# Shaping a nanobody against a clam lysozyme

The surface this nanobody covers on the invertebrate-type lysozyme of *Ruditapes philippinarum* is assembled from three parts of the chain: the N-terminal segment, a helix with the loop that follows it, and the C-terminal tail. It offers nonpolar side chains to pack against, backbone groups for hydrogen bonding and several positive charges.

Target sequence: FAPGMVSQKCLLCMCKLESGGCKPIGCRMDVGSLSCGYFQIKQPYWIDCGKPGKDWKSCSNDINCSSKCVQQYMKRYATHYRCPLNCEGFAREHNGGPNGCHSSRTLKYWELLQKIPGCKGVKFS

Starting nanobody: QLQLVESGGGLVQAGGSMRLSCAASRNIEDLFMGWHRQAPGKQRELVAKIYKGGTGYADSVKGRFTISRDNTKNTVYLQMNSLKVEDTAVYYCAAGDDFEKPKYWGQGTQVTVSS

In silico complex, binder last:
């Protein structure tokens, strides 16, 4: 994965949760809009991370481009919304959008991430 | 190039407090900064991290340690309260483009906590 604010282990756990084993699964309908690729990125998220790669869908299905998008998204929004700089903060921000790390609706996402084998101890990373 | 110099370490009684400083040779506003420690016979571990207004802490130090920075002095601080013997280590300041693989390291400052 791309280096940055989010640890490699945290990215792997998010990737496994989002795409069912960290796979380029294409696009799926999720709450009225498409989420695509390894990290199930929506188009507004891709725009907010600086539009890396050729386009939203191709970037989302590329492991390096999609992880770079996650890193740039967290650099922009996790710091702005004063998320804890740990995997819980990043994962909840990814799930819930710009202020997701403080929303109670993202607690279930974090709970599910920790149930993935090897991901229980990922909180600080 | 960036040089990092730690200071403020020494001997302290358990339950006491100590503040470490990390002076940088240039502007650090856009760098991922952290404090790592290495106890005898153990691997170096990240204990506190900062980027702009965001902070993070290892569970072993959360609530006791506070990382902060002063951009006008190009300095990062680690305030350590309620110190335990387990906190005895060499403390290193680190900087880079991520938190996992810092590009720049200080030489370290020894913190010794006695009972």
């Amino acid at each position: 994965f791309a280096p940055g604010m989010v640890s490699q282990k945290c990215l792997l756990c998010m990737c496994k949760l989002e795409s069912g084993g960290c796979k380029p699964i294409g696009c799926r309908m999720d709450v009225g809009s498409l989420s695509c690729g390894y990290f199930q990125i929506k188009q507004p998220y891709w725009i907010d991370c600086g539009k890396p790669g050729k386009d939203w869908k191709s970037c989302s299905n590329d492991i390096n481009c999609s992880s770079k998008c996650v890193q740039q998204y967290m650099k922009r929004y996790a710091t702005h919304y004063r998320c804890p700089l740990n995997c819980e903060g990043f994962a909840r921000e990814h799930n819930g959008g710009p202020n997701g790390c403080h929303s109670s609706r993202t607690l279930k996402y974090w709970e599910l991430l920790q149930k993935i084998p090897g991901c229980k101890g990922v909180k600080f990373s | 190039q960036l040089q990092l110099v730690e200071s403020g370490g020494g001997l302290v009684q358990a339950g006491g407090s100590m503040r470490l400083s990390c002076a940088a040779s240039r502007n650090i506003e856009d760098l991922f900064m952290g404090w790592h420690r290495q106890a005898p016979g153990k691997q170096r571990e990240l204990v506190a991290k900062i980027y702009k207004g965001g902070t993070g802490y290892a569970d072993s130090v959360k609530g006791r340690f506070t990382i902060s920075r002063d951009n006008t002095k190009n300095t990062v601080y680690l305030q350590m309260n309620s110190l335990k013997v387990e906190d005895t280590a060499v403390y290193y300041c680190a900087a880079g483009d991520d938190f996992e693989k810092p590009k720049y390291w200080g030489q370290g400052t020894q913190v010794t906590v006695s009972s």

Residues are numbered sequentially along each chain, without an antibody numbering scheme. At the start, binder Phe32 in CDR1, Tyr51 in CDR2 and Phe99 in CDR3 gather around target Met5. Binder Lys49 spans target Leu85 and Phe124, while binder Asp98 and Glu100 lie along the N-terminal segment.

All structures and binding outcomes here are computed predictions rather than measurements. Each variant is made from, and compared with, the best design so far, called the working design.

## Variant 1: G56I

The predicted consequence of G56I is greatly weakened binding. Gly56 in CDR2 only grazes target Leu85 and Phe124, and with isoleucine there the binder cannot be placed reliably. Glycine takes little room and permits unusual backbone angles, so a β-branched replacement may crowd or distort the loop. Gly56 stays.

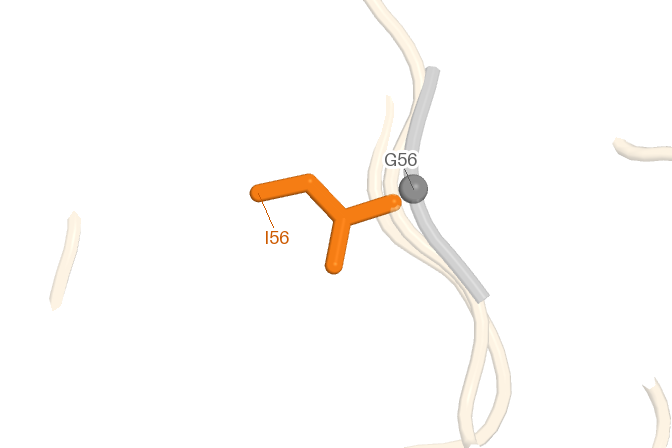
G56I, with the old binder laid onto the new pose, the old residue gray and the new orange; target residues, blue in close-ups, are too distant to appear. Each close-up shows one of several predicted models, with close polar atoms joined by dashes; the discussion ignores those that don't recur across predictions.

## Variant 2: F32L+D98S

With F32L+D98S in place, the binder is predicted to outperform the working design by a wide margin. Leu32 rests against target Met5 as phenylalanine did. In CDR3, Asp98 lay against target Pro3 and Gly4, whereas the smaller, neutral serine meets only Gly4.

Leucine may fit the flexible methionine better, and serine may spare the cost of stripping water from a carboxylate beside uncharged residues. This comparison cannot divide the credit. Both changes enter the working design.

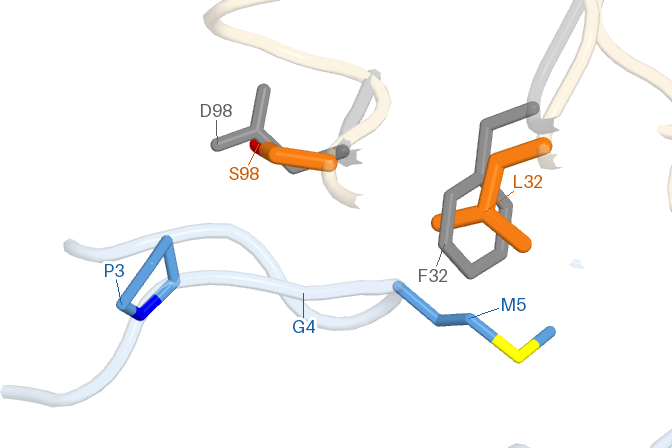
F32L+D98S beside target Pro3, Gly4 and Met5.

## Variant 3: Y51Q+E100T

In this model, Y51Q+E100T appears to leave the binder far worse at binding the target. Binder Tyr51 had packed against target Met5, Lys75 and Thr79, while Glu100 met target Ser7 and hydrogen-bonded to the backbone of Gln8. The variant has no dependable pose. Losing a broad ring that bridges two target segments is a plausible cause, but neither change is isolated, and both are dropped.

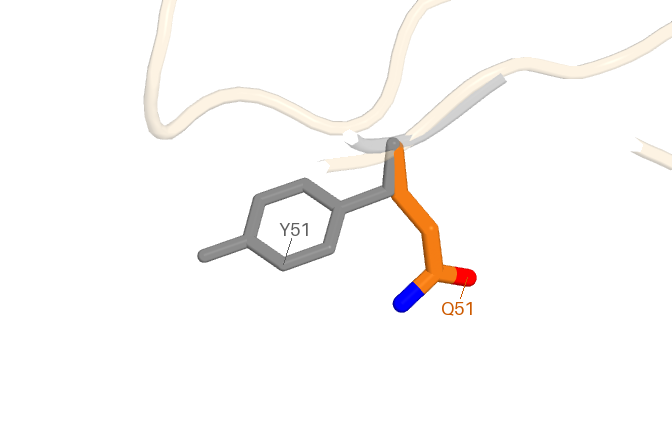
Y51Q, with the old binder laid onto the new pose and no target residue near enough to draw.

## Variant 4: T55Y+S98T

After T55Y+S98T, the binder is expected to have about the same affinity as the working design. Position 55 in CDR2 keeps its hydrogen bond to target Leu85, which joins backbone to backbone and so need not depend on the side chain. Thr98, still small and neutral, reaches target Pro3 as well as Gly4. Neither change is kept.

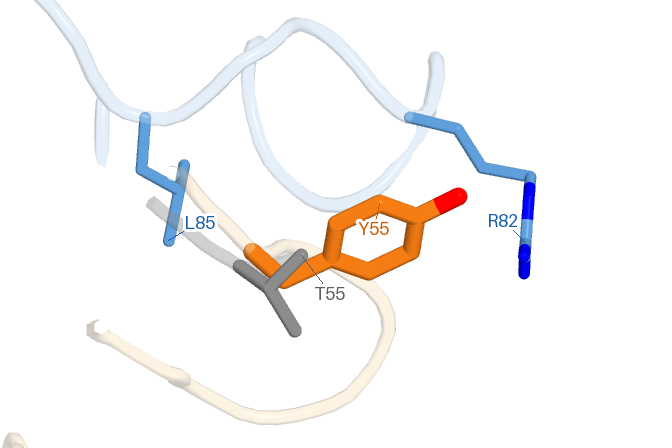
T55Y, shown with target Arg82 and Leu85.

## Variant 5: A58M

The A58M variant and the working design are predicted to bind about equally. Methionine at this CDR2 position leans on target Phe124, as alanine does, while binder Tyr51 trades its packing on target Thr79 for a hydrogen bond involving backbone. The longer side chain seems to add little to what a methyl group supplies, and Ala58 remains.

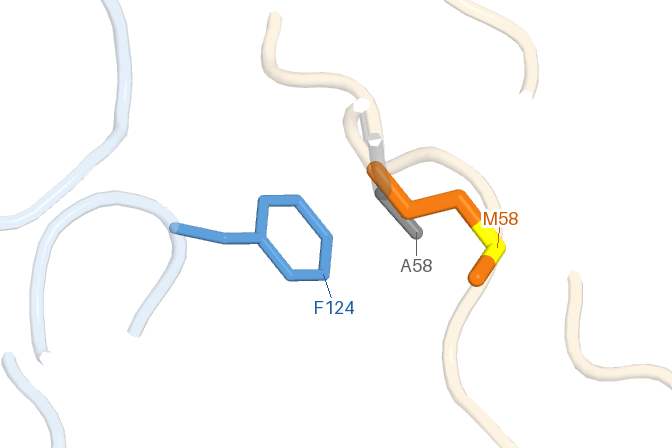
A58M next to target Phe124.

## Variant 6: E29I

Relative to the working design, E29I leaves the modelled association essentially unaltered. Neither glutamate nor isoleucine at this CDR1 position makes a lasting contact with the target, which probably explains why such different chemistry is tolerated. Glu29 is retained.

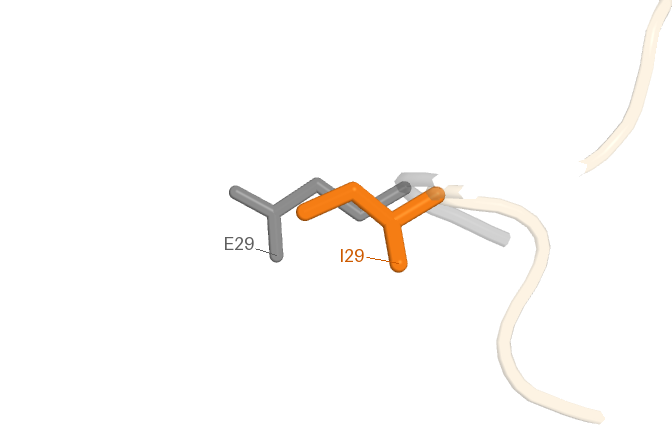
E29I, with no target residue close enough to show.

## Variant 7: Y57F

Y57F preserves predicted binding. With or without its hydroxyl, this CDR2 ring only brushes target Phe124. Binder Leu46 and Lys49 lose their contacts with Phe124, binder Asp59 gains one, and binder Lys62 approaches the like charge of target Lys123. The target's tail apparently accepts more than one arrangement. The working design keeps Tyr57.

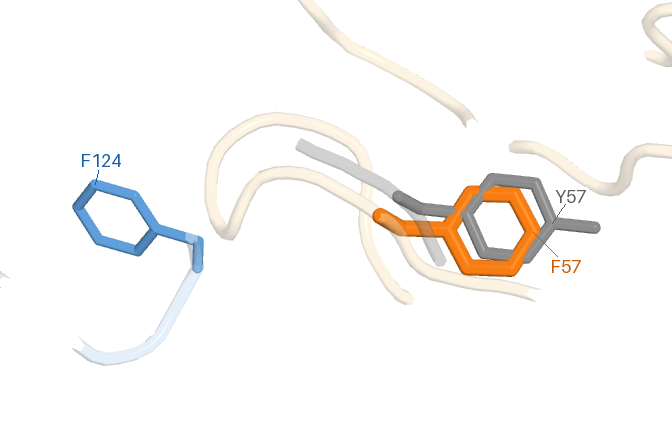
Y57F and target Phe124.

## Variant 8: A58I

With A58I in place, the binder roughly matches the working design in computed affinity. Isoleucine takes over alanine's contact with target Phe124, but binder Leu46 and Lys49 no longer pack there, and Lys49 gains a hydrogen bond to the backbone of target Ser125. As with methionine, extra bulk seems to rearrange contacts without net benefit, so alanine stays.

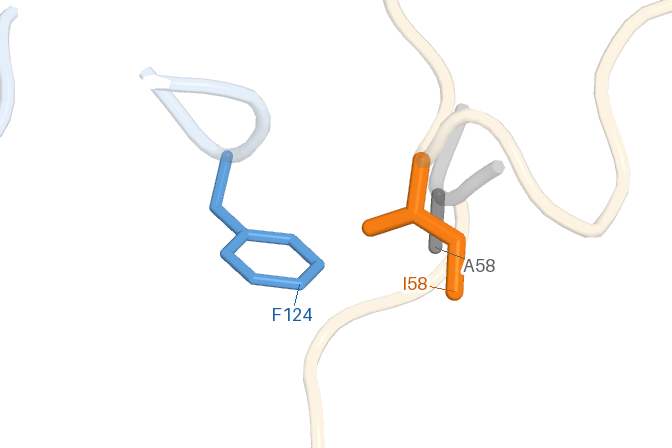
A58I against target Phe124.

## Variant 9: E100D

In this model, E100D appears to make the binder neither better nor worse at binding. Aspartate keeps the charge but is one methylene shorter, and the packing on target Ser7 and hydrogen bond to the Gln8 backbone fade to glancing contact. Elsewhere, binder Ser98 reaches target Pro3 and binder Lys62 nears target Lys123. The glutamate's contacts seem either modest in value or readily offset. The change is not adopted.

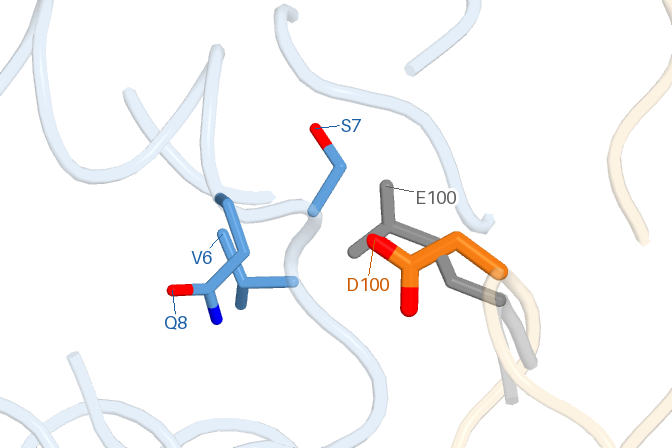
E100D alongside target Val6, Ser7 and Gln8.

## Variant 10: G54D

After G54D, the binder is expected to show a slight loss in affinity. Gly54 in CDR2 hardly reaches target Leu85, whereas aspartate packs against both Leu85 and Arg82 and forms a salt bridge with the arginine. Binder Gly53 adds a backbone hydrogen bond to Arg82, binder Ser98 meets target Pro3, and binder Lys62 again nears target Lys123.

Added contacts do not guarantee improvement. The salt bridge may fail to repay the cost of placing a charge against nonpolar leucine. The aspartate is set aside.

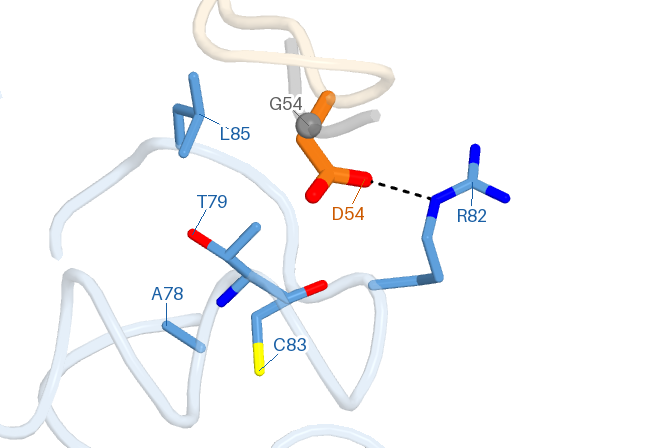
G54D among target Ala78, Thr79, Arg82, Cys83 and Leu85.

## Variant 11: D30Q

Relative to the working design, D30Q weakens the predicted association. Both residues at this CDR1 position sit at the edge of contact with target Lys75, but only aspartate offers a charge attraction, which can act across a gap.

Other contacts also shift. Binder Lys49 stops packing on target Leu85 and moves a hydrogen bond from the backbone of Phe124 to that of Ser125. Binder Asp59 replaces Leu46 against Phe124, and binder Lys62 approaches target Lys123. Either the lost charge or this rearrangement could be responsible. Asp30 stays.

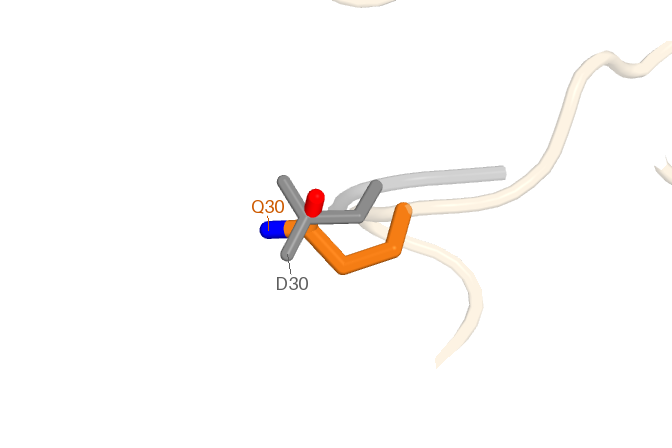
D30Q, with no target residue within drawing distance.

## Variant 12: K49W+F99Y

The computed consequence of K49W+F99Y is much weaker binding. Binder Lys49 had packed against target Leu85 and Phe124 and hydrogen-bonded to the backbone of each. Binder Phe99 had covered target Met5 and Leu85, sharing a backbone hydrogen bond with Gly4.

No trustworthy pose emerges for the variant. A rigid indole is unlikely to reproduce lysine's slender reach and bonding tip, although this pair alone cannot show which change is at fault. Both are discarded.

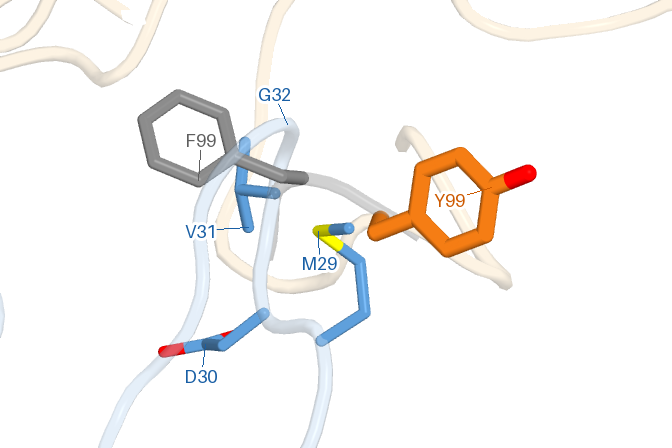
F99Y, with the old binder laid onto the new pose, near target Met29, Asp30, Val31 and Gly32.

## Variant 13: S98D

With S98D in place, the binder is predicted to underperform the working design. Where serine rested on target Gly4, aspartate packs against Pro3 and hydrogen-bonds to the Gly4 backbone. However, binder Lys49 loses its packing on target Leu85, Tyr51 its packing on target Met5, and Glu100 its bond to target Gln8.

This reversal isolates part of variant 2 and shows that Ser98 contributes. Since threonine was tolerated in variant 4, the carboxylate is the likely difficulty. Serine is kept.

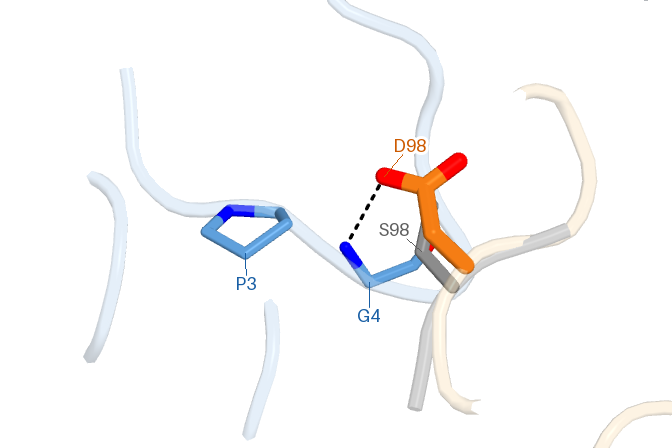
S98D beside target Pro3 and Gly4.

## Variant 14: F99Y

In this model, F99Y alone appears to leave binding about where it was. Tyrosine holds on to target Met5 but gives up phenylalanine's contacts with Leu85 and Gly4. At target Phe124, binder Asp59 comes in as Leu46 and Lys49 withdraw.

The tolerance of this hydroxyl suggests that the large loss in variant 12 comes from K49W, alone or in combination with the tyrosine. Phe99 remains.

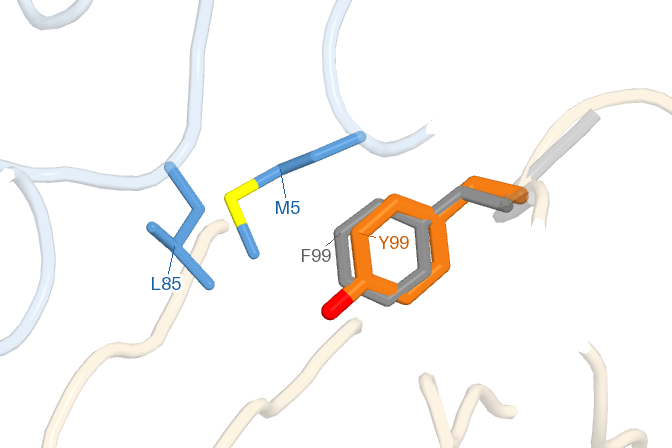
F99Y with target Met5 and Leu85.

## Variant 15: S98D+K101E

After S98D+K101E, the binder is expected to lose affinity. Asp98 again exchanges serine's packing on target Gly4 for contact with Pro3 and a bond to the Gly4 backbone. Binder Glu100 releases target Ser7 and Gln8, while binder Gly53 gains a backbone hydrogen bond to target Arg82.

Position 101 in CDR3 has no persistent target contact with either charge. The result resembles S98D alone, with no sign of rescue by K101E, and neither change is carried forward.

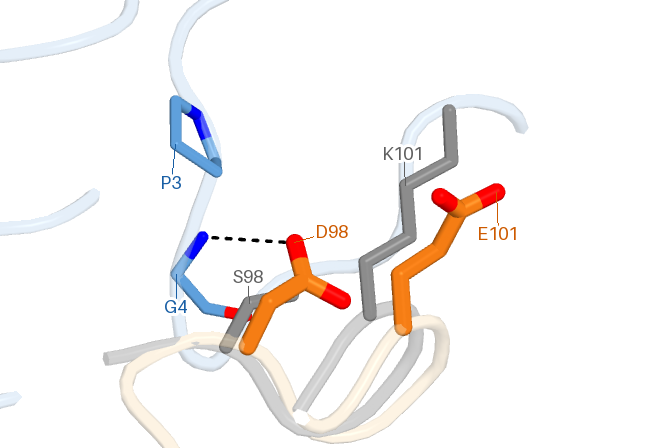
S98D+K101E, shown with target Pro3 and Gly4.

## Variant 16: M33V

The M33V variant is predicted to bind slightly more tightly than the working design. Neither residue at this CDR1 position steadily touches the target, so the contacts do not explain the gain. Valine might help settle the loop that presents neighbouring Leu32, but that is conjecture. Val33 joins the working design.

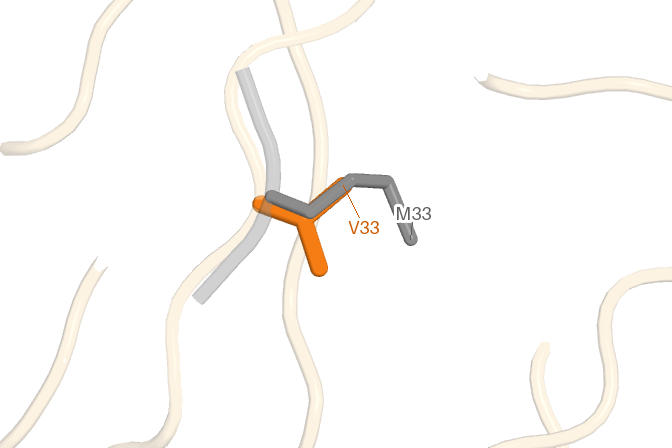
M33V, with no target residue near enough to appear.

## Variant 17: G54A

Relative to the working design, G54A strengthens the predicted association. Alanine turns glycine's marginal contact with target Leu85 into packing. Aspartate also reached this leucine but fared slightly worse than glycine, which suggests that the site rewards a little nonpolar surface without an accompanying charge. Ala54 is carried forward.

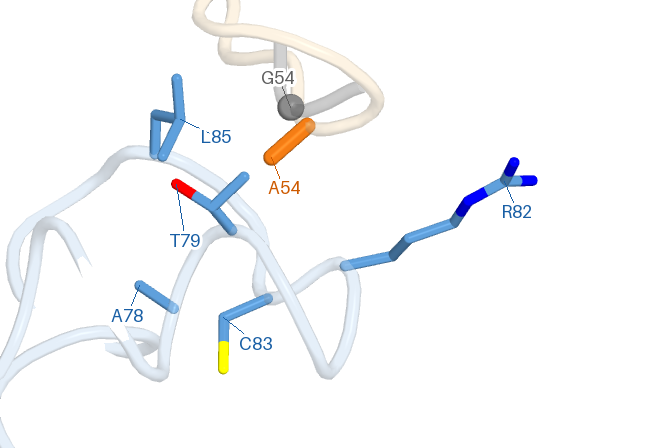
G54A among target Ala78, Thr79, Arg82, Cys83 and Leu85.

## The resulting design

The best design overall is variant 17, which carries F32L+M33V+G54A+D98S and is predicted to bind far better than the starting nanobody.

Final sequence: QLQLVESGGGLVQAGGSMRLSCAASRNIEDLLVGWHRQAPGKQRELVAKIYKGATGYADSVKGRFTISRDNTKNTVYLQMNSLKVEDTAVYYCAAGDSFEKPKYWGQGTQVTVSS

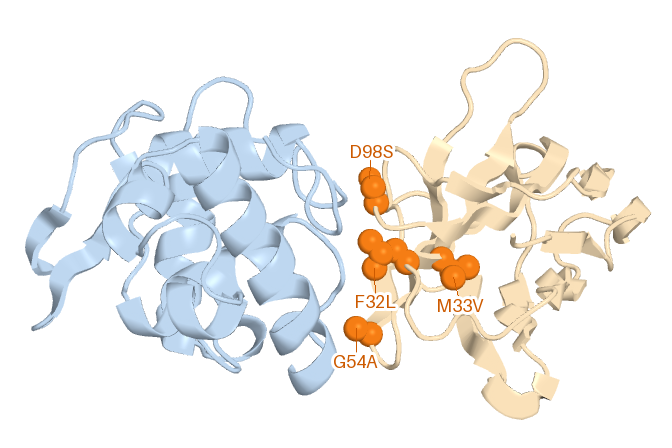
The whole final complex, with the target pale blue, the binder pale orange and the side chains that differ from the start as orange spheres.

## What this target wants from a binder

The predictions favor nonpolar packing around target Met5 and Leu85, supported by hydrogen bonds to the target's backbone. Binder Leu32, Tyr51 and Phe99 surround Met5, with Tyr51 and Lys52 also meeting the helix at target Thr79. Binder Lys49, Ala54 and Phe99 pack on Leu85, whose backbone bonds to Lys49 and Thr55. Binder Leu46, Lys49 and Ala58 cover target Phe124, where contacts appear more interchangeable.

The favored binder side chains are small and neutral at 98, small and nonpolar at 54, and acidic at 30, with a slight preference for valine over methionine at 33. Either phenylalanine or tyrosine serves at 99, and either acid at 100. Gly56 is best retained, as are Lys49 and Tyr51, although the evidence for those two comes from paired changes.

The predictions argue against aspartate at 98 and, more mildly, at 54, even though it makes new polar contacts at both. They also disfavor isoleucine at 56 and probably tryptophan at 49. Larger side chains at 55 or 58 are tolerated but bring no predicted gain in affinity.